# A minibinder at the active-site face of thioredoxin

A tryptophan lies immediately before the Cys-Gly-Pro-Cys motif with which thioredoxin reduces disulfides in other proteins. The surface around it is the site considered here for a 75-residue minibinder.

Target sequence: MSLEVIDFTAAWCGPCKMQKPIIEELEAKYKDTVGFRVIDVDENQEMARQYSIHAIPTIAILKDGEMVSSFVGLTSKDKLETEIEKYL

Starting binder: GDEEEDDGDEAAARRRLARIQRRARRRMRRWLRRNPNATADERTAEYNRIWDRLAGGDPQVDARDYEFMREIRNQ

Structure prediction before any mutation:
């Protein structure tokens, strides 16, 4: 019953900075139904390895703790909304 | 079925990203050999320049190679 969106990011990553406001808009829209996490891969290297993160930003969508979708690179609000709606 | 065509488009984008990644690593390693005294900030700037040149402004490949960036910044 839980849906989560994880934004894997780093401070030096230009497209990650552009991704942040998109994630914030989605968080505001889905605050009652979707959990959002931001993970800095430089501060969380073990998690980056665990989820096989090789490029950033990477947006992962987890349903009940299982990764059901992931997107590598700067990803639009519309694309993320469409994917989130599949699992609500 | 409607989802196989969408998966094909995503797979093509992933292959294009991987190709740019390989080419960027190769060119960056060549640059590092020619610039052994470059600072971490200089290495970051050059890698981003190489990536942008290879991607040609295509948003589908607007990403950064995390593992390689860590490698080149730490020598």

All structures are computed, and each change's effect is inferred from the predicted interface rather than measured. Every round alters the current lead, initially the starting binder, and is compared with it. Substitutions always refer to the binder.

## The binder's loop and flanking helices

Round 1 combines Q21L in helix 1, R64I in the loop and M69S in helix 3. The original residues have no assignable contacts, since the starting binder cannot be placed reliably. The combination yields a binder predicted to grip the target less firmly than the current lead. Its placement is also uncertain, and no single substitution can be blamed.

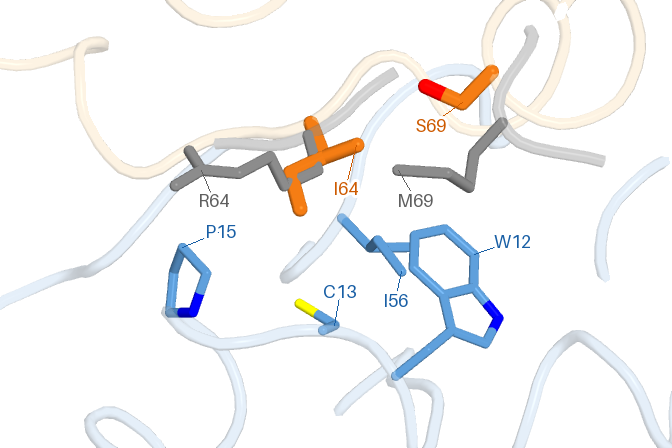
R64I and M69S near target Trp12, Cys13, Pro15 and Ile56, with old side chains gray, new ones orange and target residues blue. Here and below, any dashes link polar atoms that lie close in one sampled model; a bond that most other predictions lack is treated as absent in the text.

Round 2 makes A63M, lengthening a loop residue with no established partner. The variant is predicted to perform on par with the current lead. The larger nonpolar side chain brings no well-defined binding mode, and alanine stays.

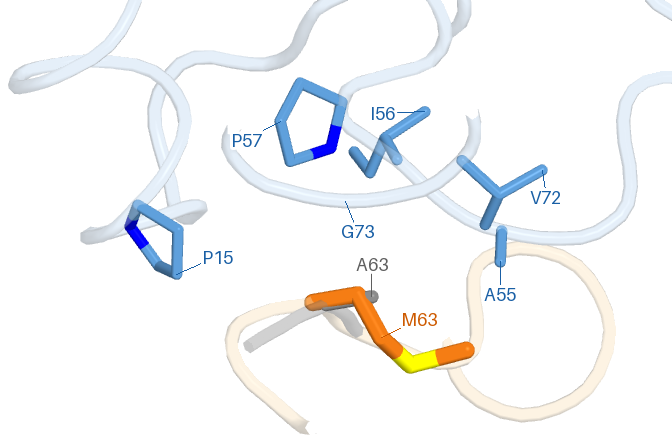
A63M near target Pro15, Ala55, Ile56 and Val72.

Round 3 tests R64Y, replacing the loop arginine, whose contacts are unresolved, with an aromatic ring. This substitution weakens predicted binding and is dropped. The complex remains too uncertain to show why.

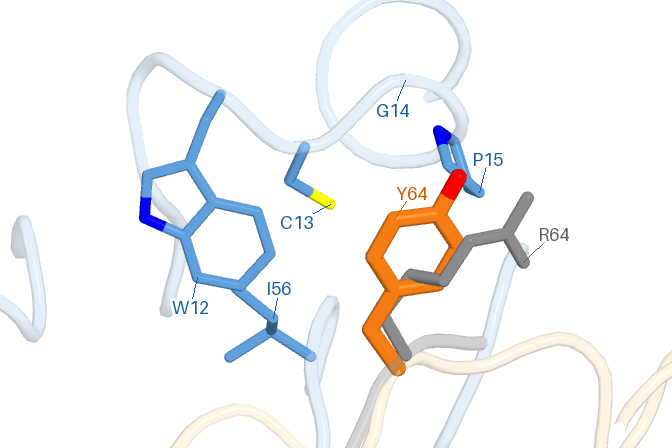
R64Y near target Trp12, Cys13, Pro15 and Ile56.

Round 4 introduces L17V in helix 1, where the leucine has no known contact. The resulting binder is expected to hold the target about as firmly as the current lead. Valine rests against target Val72, but this small hydrophobic contact apparently adds little, and leucine is retained.

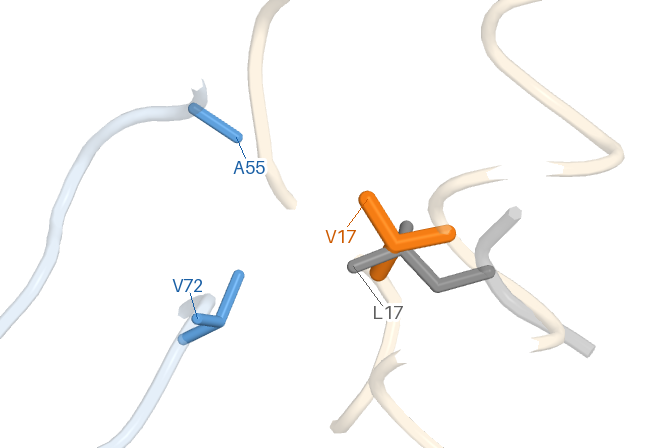
L17V beside target Ala55 and Val72.

Round 5 removes a negative charge from the loop with D62S, at an aspartate not yet located on the target. The variant fares much like the current lead in the prediction. Its position stays undefined, and the change is not kept.

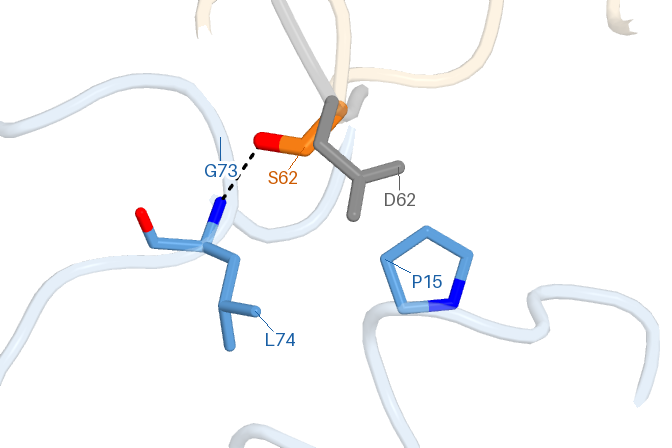
D62S near target Pro15, Gly73 and Leu74.

## The binder's third and first helices

Round 6 makes Y66L in helix 3, where the tyrosine has no dependable contacts. Predicted binding is essentially unchanged. Leucine nestles among target Trp12, Val41, Ile53 and His54, and its backbone hydrogen-bonds to that of His54. Nonpolar filling of this pocket seems insufficient for a gain, and tyrosine stays.

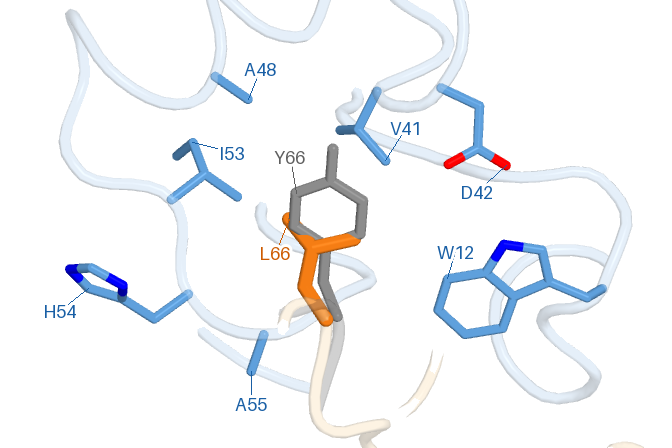
Y66L among target Trp12, Val41, Ile53 and His54.

Round 7 exchanges the still unplaced binder Leu17 for its isomer, L17I. The modelled grip matches that of the current lead, which is unchanged. Like valine, isoleucine meets target Val72, suggesting that this contact depends little on side-chain branching.

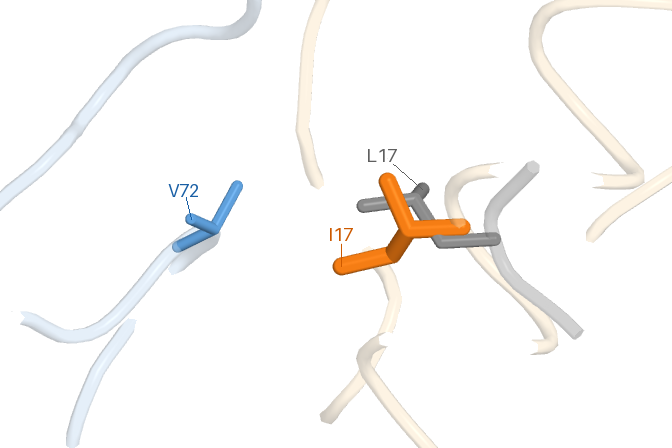
L17I beside target Val72.

Round 8 joins D62Y in the loop with E67S and R70F in helix 3, replacing charged residues whose partners are unknown. The variant is computed to perform about as well as the current lead and is set aside. It finds no settled orientation, so offsetting effects cannot be excluded.

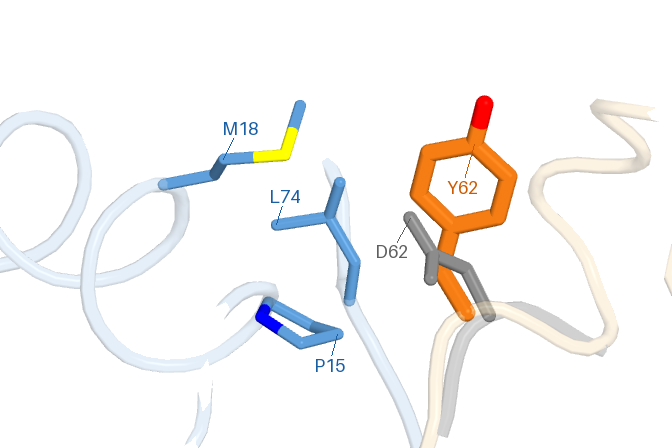
D62Y near target Pro15, Met18 and Leu74.

Round 9 shortens an acidic side chain of helix 1 with E10D, again with no prior contacts to consult. The substitution leaves predicted binding about where it was. The interface is still unresolved, and glutamate remains.

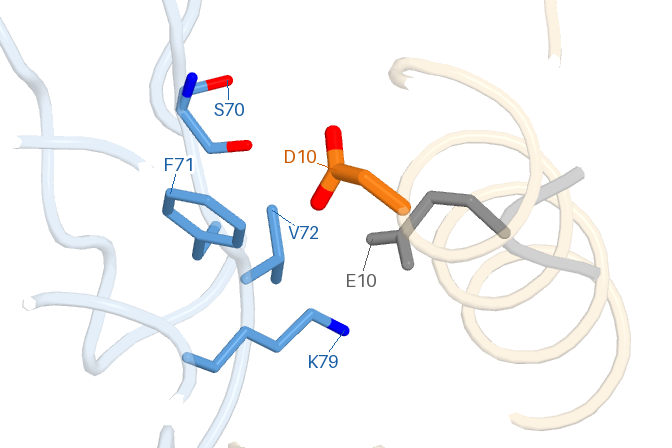
E10D near target Ser70, Phe71, Val72 and Lys79.

Round 10 makes Y66H, putting a smaller, polar ring in place of the unplaced helix 3 tyrosine. This yields a binder predicted to grip more firmly, and it becomes the current lead. Histidine lies against target Trp12, Val41, His54 and Ile56 and hydrogen-bonds to the backbone of Ile53. The pocket probably favors a compact ring that also satisfies a backbone polar group: leucine cannot supply that bond, and tyrosine carries its hydroxyl farther out.

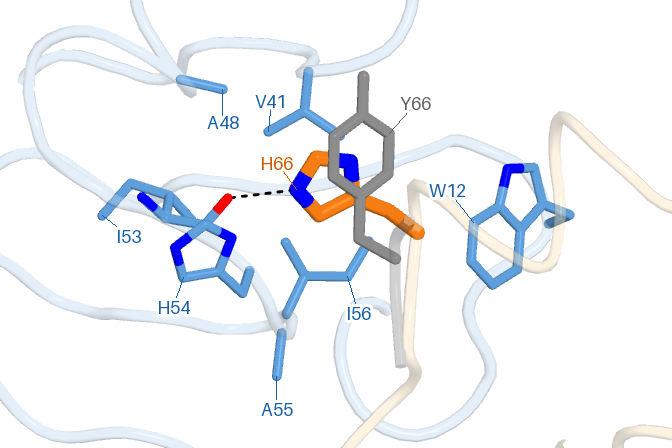
Y66H among target Trp12, Val41, Ile53, His54 and Ile56.

Round 11 combines L17I, R64Q and R70H. In the new lead, binder Leu17 touches target Val72, while Arg64 lies against target Trp12 and Pro15 and pairs its backbone with that of Ile56. Binder Arg70 forms a salt bridge with target Asp42 and contacts Gln45. The variant performs worse in the prediction and is discarded. It no longer docks in a well-defined way. Loss of the salt bridge is a plausible contributor, since histidine is shorter and mostly uncharged, but the substitutions are not tested separately on this lead.

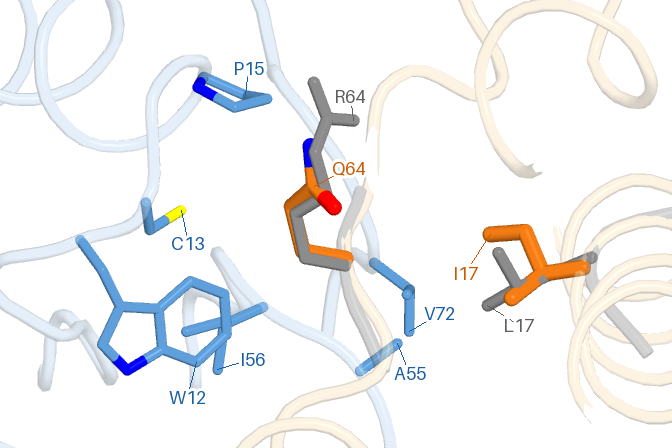
R64Q and L17I near target Trp12, Pro15, Ile56 and Val72.

## The binder's second helix and the far edge of the site

Round 12 makes W51Q in helix 2, where the tryptophan has no persistent target contact. The substitution strengthens predicted binding and is carried forward. Glutamine makes no lasting contact either, but the interface shifts. Binder Asn48 gains a hydrogen bond to the backbone of target Trp12, Pro59 meets target Leu74, and His66 pairs its backbone with that of target His54. Binder Arg14, Leu17 and Asp62 lose their links to target Ser70, Val72 and the Leu74 backbone, respectively. The benefit appears indirect, perhaps arising from how the binder's helices settle.

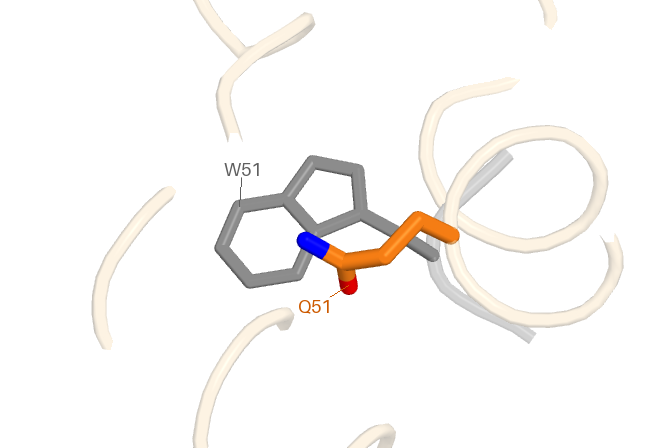
W51Q, with no target residue close enough to be drawn.

Round 13 tests R14L in helix 1, where the arginine now lacks a regular partner. The resulting binder is expected to hold the target less firmly, so arginine stays. Leucine reaches target Val72, and binder His66 adds contact with target Ile53. These new contacts do not explain the decline, although the lost charge or hydrogen-bonding capacity may matter.

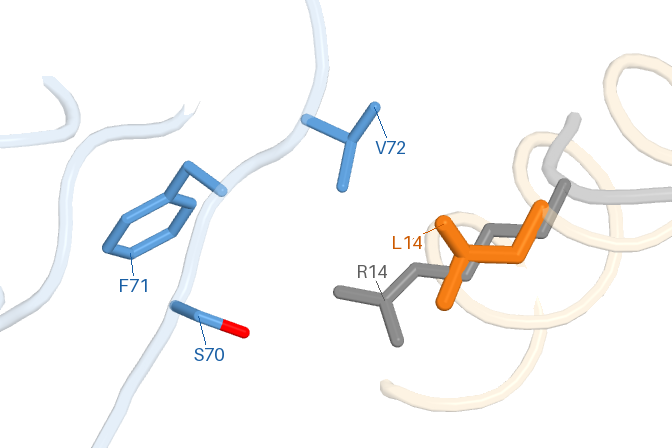
R14L beside target Ser70, Phe71 and Val72.

## The binder's loop against the active site

Round 14 makes R64M. The arginine lies against target Trp12 and Pro15, with a backbone hydrogen bond to Ile56. The variant is predicted to outperform the current lead and replaces it. Methionine preserves those contacts and adds target Cys13. Binder Asn48 also bonds to the backbone of target Gly14, and Asp62 recovers its backbone bond with target Leu74. An uncharged, flexible chain probably suits this nonpolar patch better than arginine or the bulky tyrosine tried earlier.

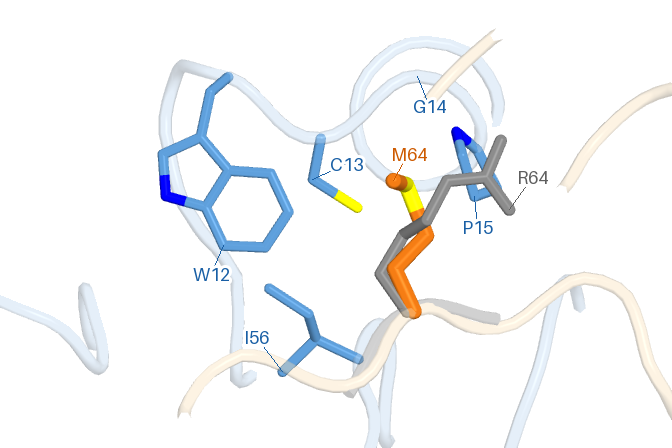
R64M against target Trp12, Cys13, Pro15 and Ile56.

Round 15 combines N48H, D62N and M64I. Beforehand, binder Asn48 bonds to the backbone of target Trp12 and Gly14, and Asp62 touches target Pro15 and bonds through its backbone to Leu74. Binder Met64 covers target Trp12, Cys13 and Pro15. Together the substitutions strengthen predicted binding, and all are adopted.

Binder His48 keeps the Gly14 bond and trades the Trp12 bond for packing against that residue, while Asn62 only grazes Pro15. Ile64 retains Trp12, Pro15 and the backbone bond to target Ile56, but not Cys13. Binder Arg73 also reaches Trp12, whereas Glu67 loses a hydrogen bond to target His54. Fuller enclosure of the tryptophan may explain the gain, though no single substitution can be credited. Isoleucine at 64 also featured in the unfavorable round 1, among different neighbors.

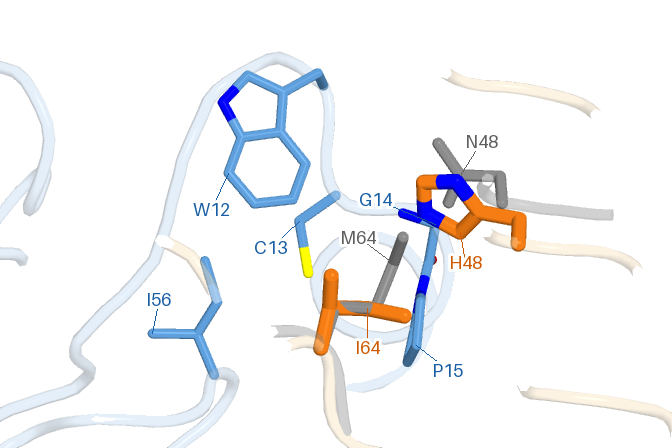
M64I and N48H around target Trp12, Gly14, Pro15 and Ile56.

Round 16 combines E10Y, I64M and D65P. Binder Glu10 forms a salt bridge with target Lys79, Ile64 holds the contacts just described, and Asp65 only brushes target His54 and Ala55. The combination yields a binder predicted to grip less firmly, and it is not kept.

Tyr10 replaces the salt bridge with a hydrogen bond to Lys79 and contacts both that residue and target Phe71. Met64 and Pro65 keep their predecessors' partners. Elsewhere, binder His66 gains contact with target Ile53 and Glu67 regains its His54 bond. However, binder Leu17 leaves target Val72, His48 leaves Trp12, and Pro59 loses a backbone bond to Leu74. The lost charge pair or proline's backbone constraint could be responsible, but their effects are not separated.

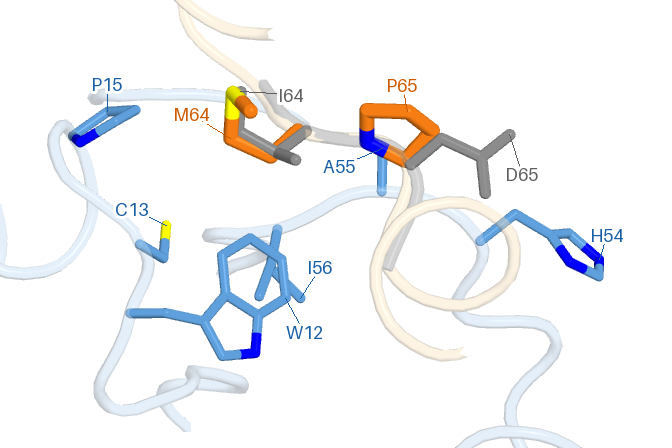
I64M and D65P near target Trp12, Pro15, His54, Ala55 and Ile56.

## The assembled interface

The best design is that of round 15, carrying N48H, W51Q, D62N, R64I and Y66H. Its modelled interface is confident, and its predicted binding is far better than that of the starting binder.

Final binder: GDEEEDDGDEAAARRRLARIQRRARRRMRRWLRRNPNATADERTAEYHRIQDRLAGGDPQVNAIDHEFMREIRNQ

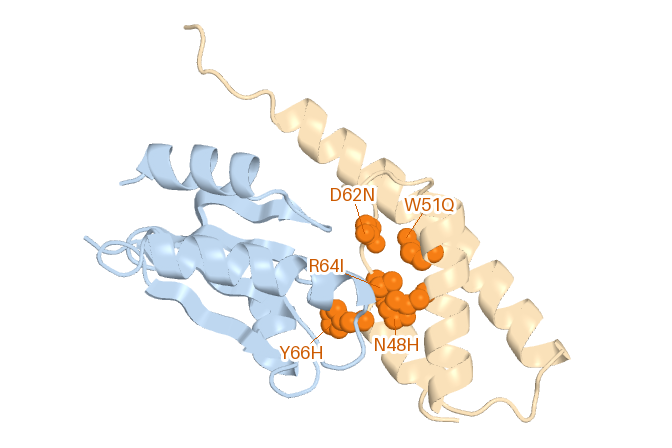
The final complex, with the target pale blue, the binder pale orange and side chains that differ from the start as orange spheres.

The predictions favor a binder that surrounds target Trp12, here with His48, Ile64, His66, Met69 and Arg73. Position 66 is best served by histidine, which fills the pocket beside target Val41 and bonds to the Ile53 backbone. Position 64 suits a medium-sized nonpolar chain over target Pro15: methionine helps on its own, and isoleucine serves in the final combination. Backbone hydrogen bonds from binder residues 59, 64 and 66 to target Leu74, Ile56 and His54 align the loop and the start of helix 3, while His48 bonds to the backbone of target Gly14.

At the margins, the favored design pairs binder Arg70 with target Asp42 and Glu10 with Lys79, with Arg14 bonded to target Ser70 and Leu17 against Val72. Away from direct contact, glutamine is preferred to tryptophan at 51. The predictions argue against tyrosine at 64 and leucine at 14 and, more tentatively, against giving up either salt bridge. Added hydrophobic contact alone is no assurance of a better design.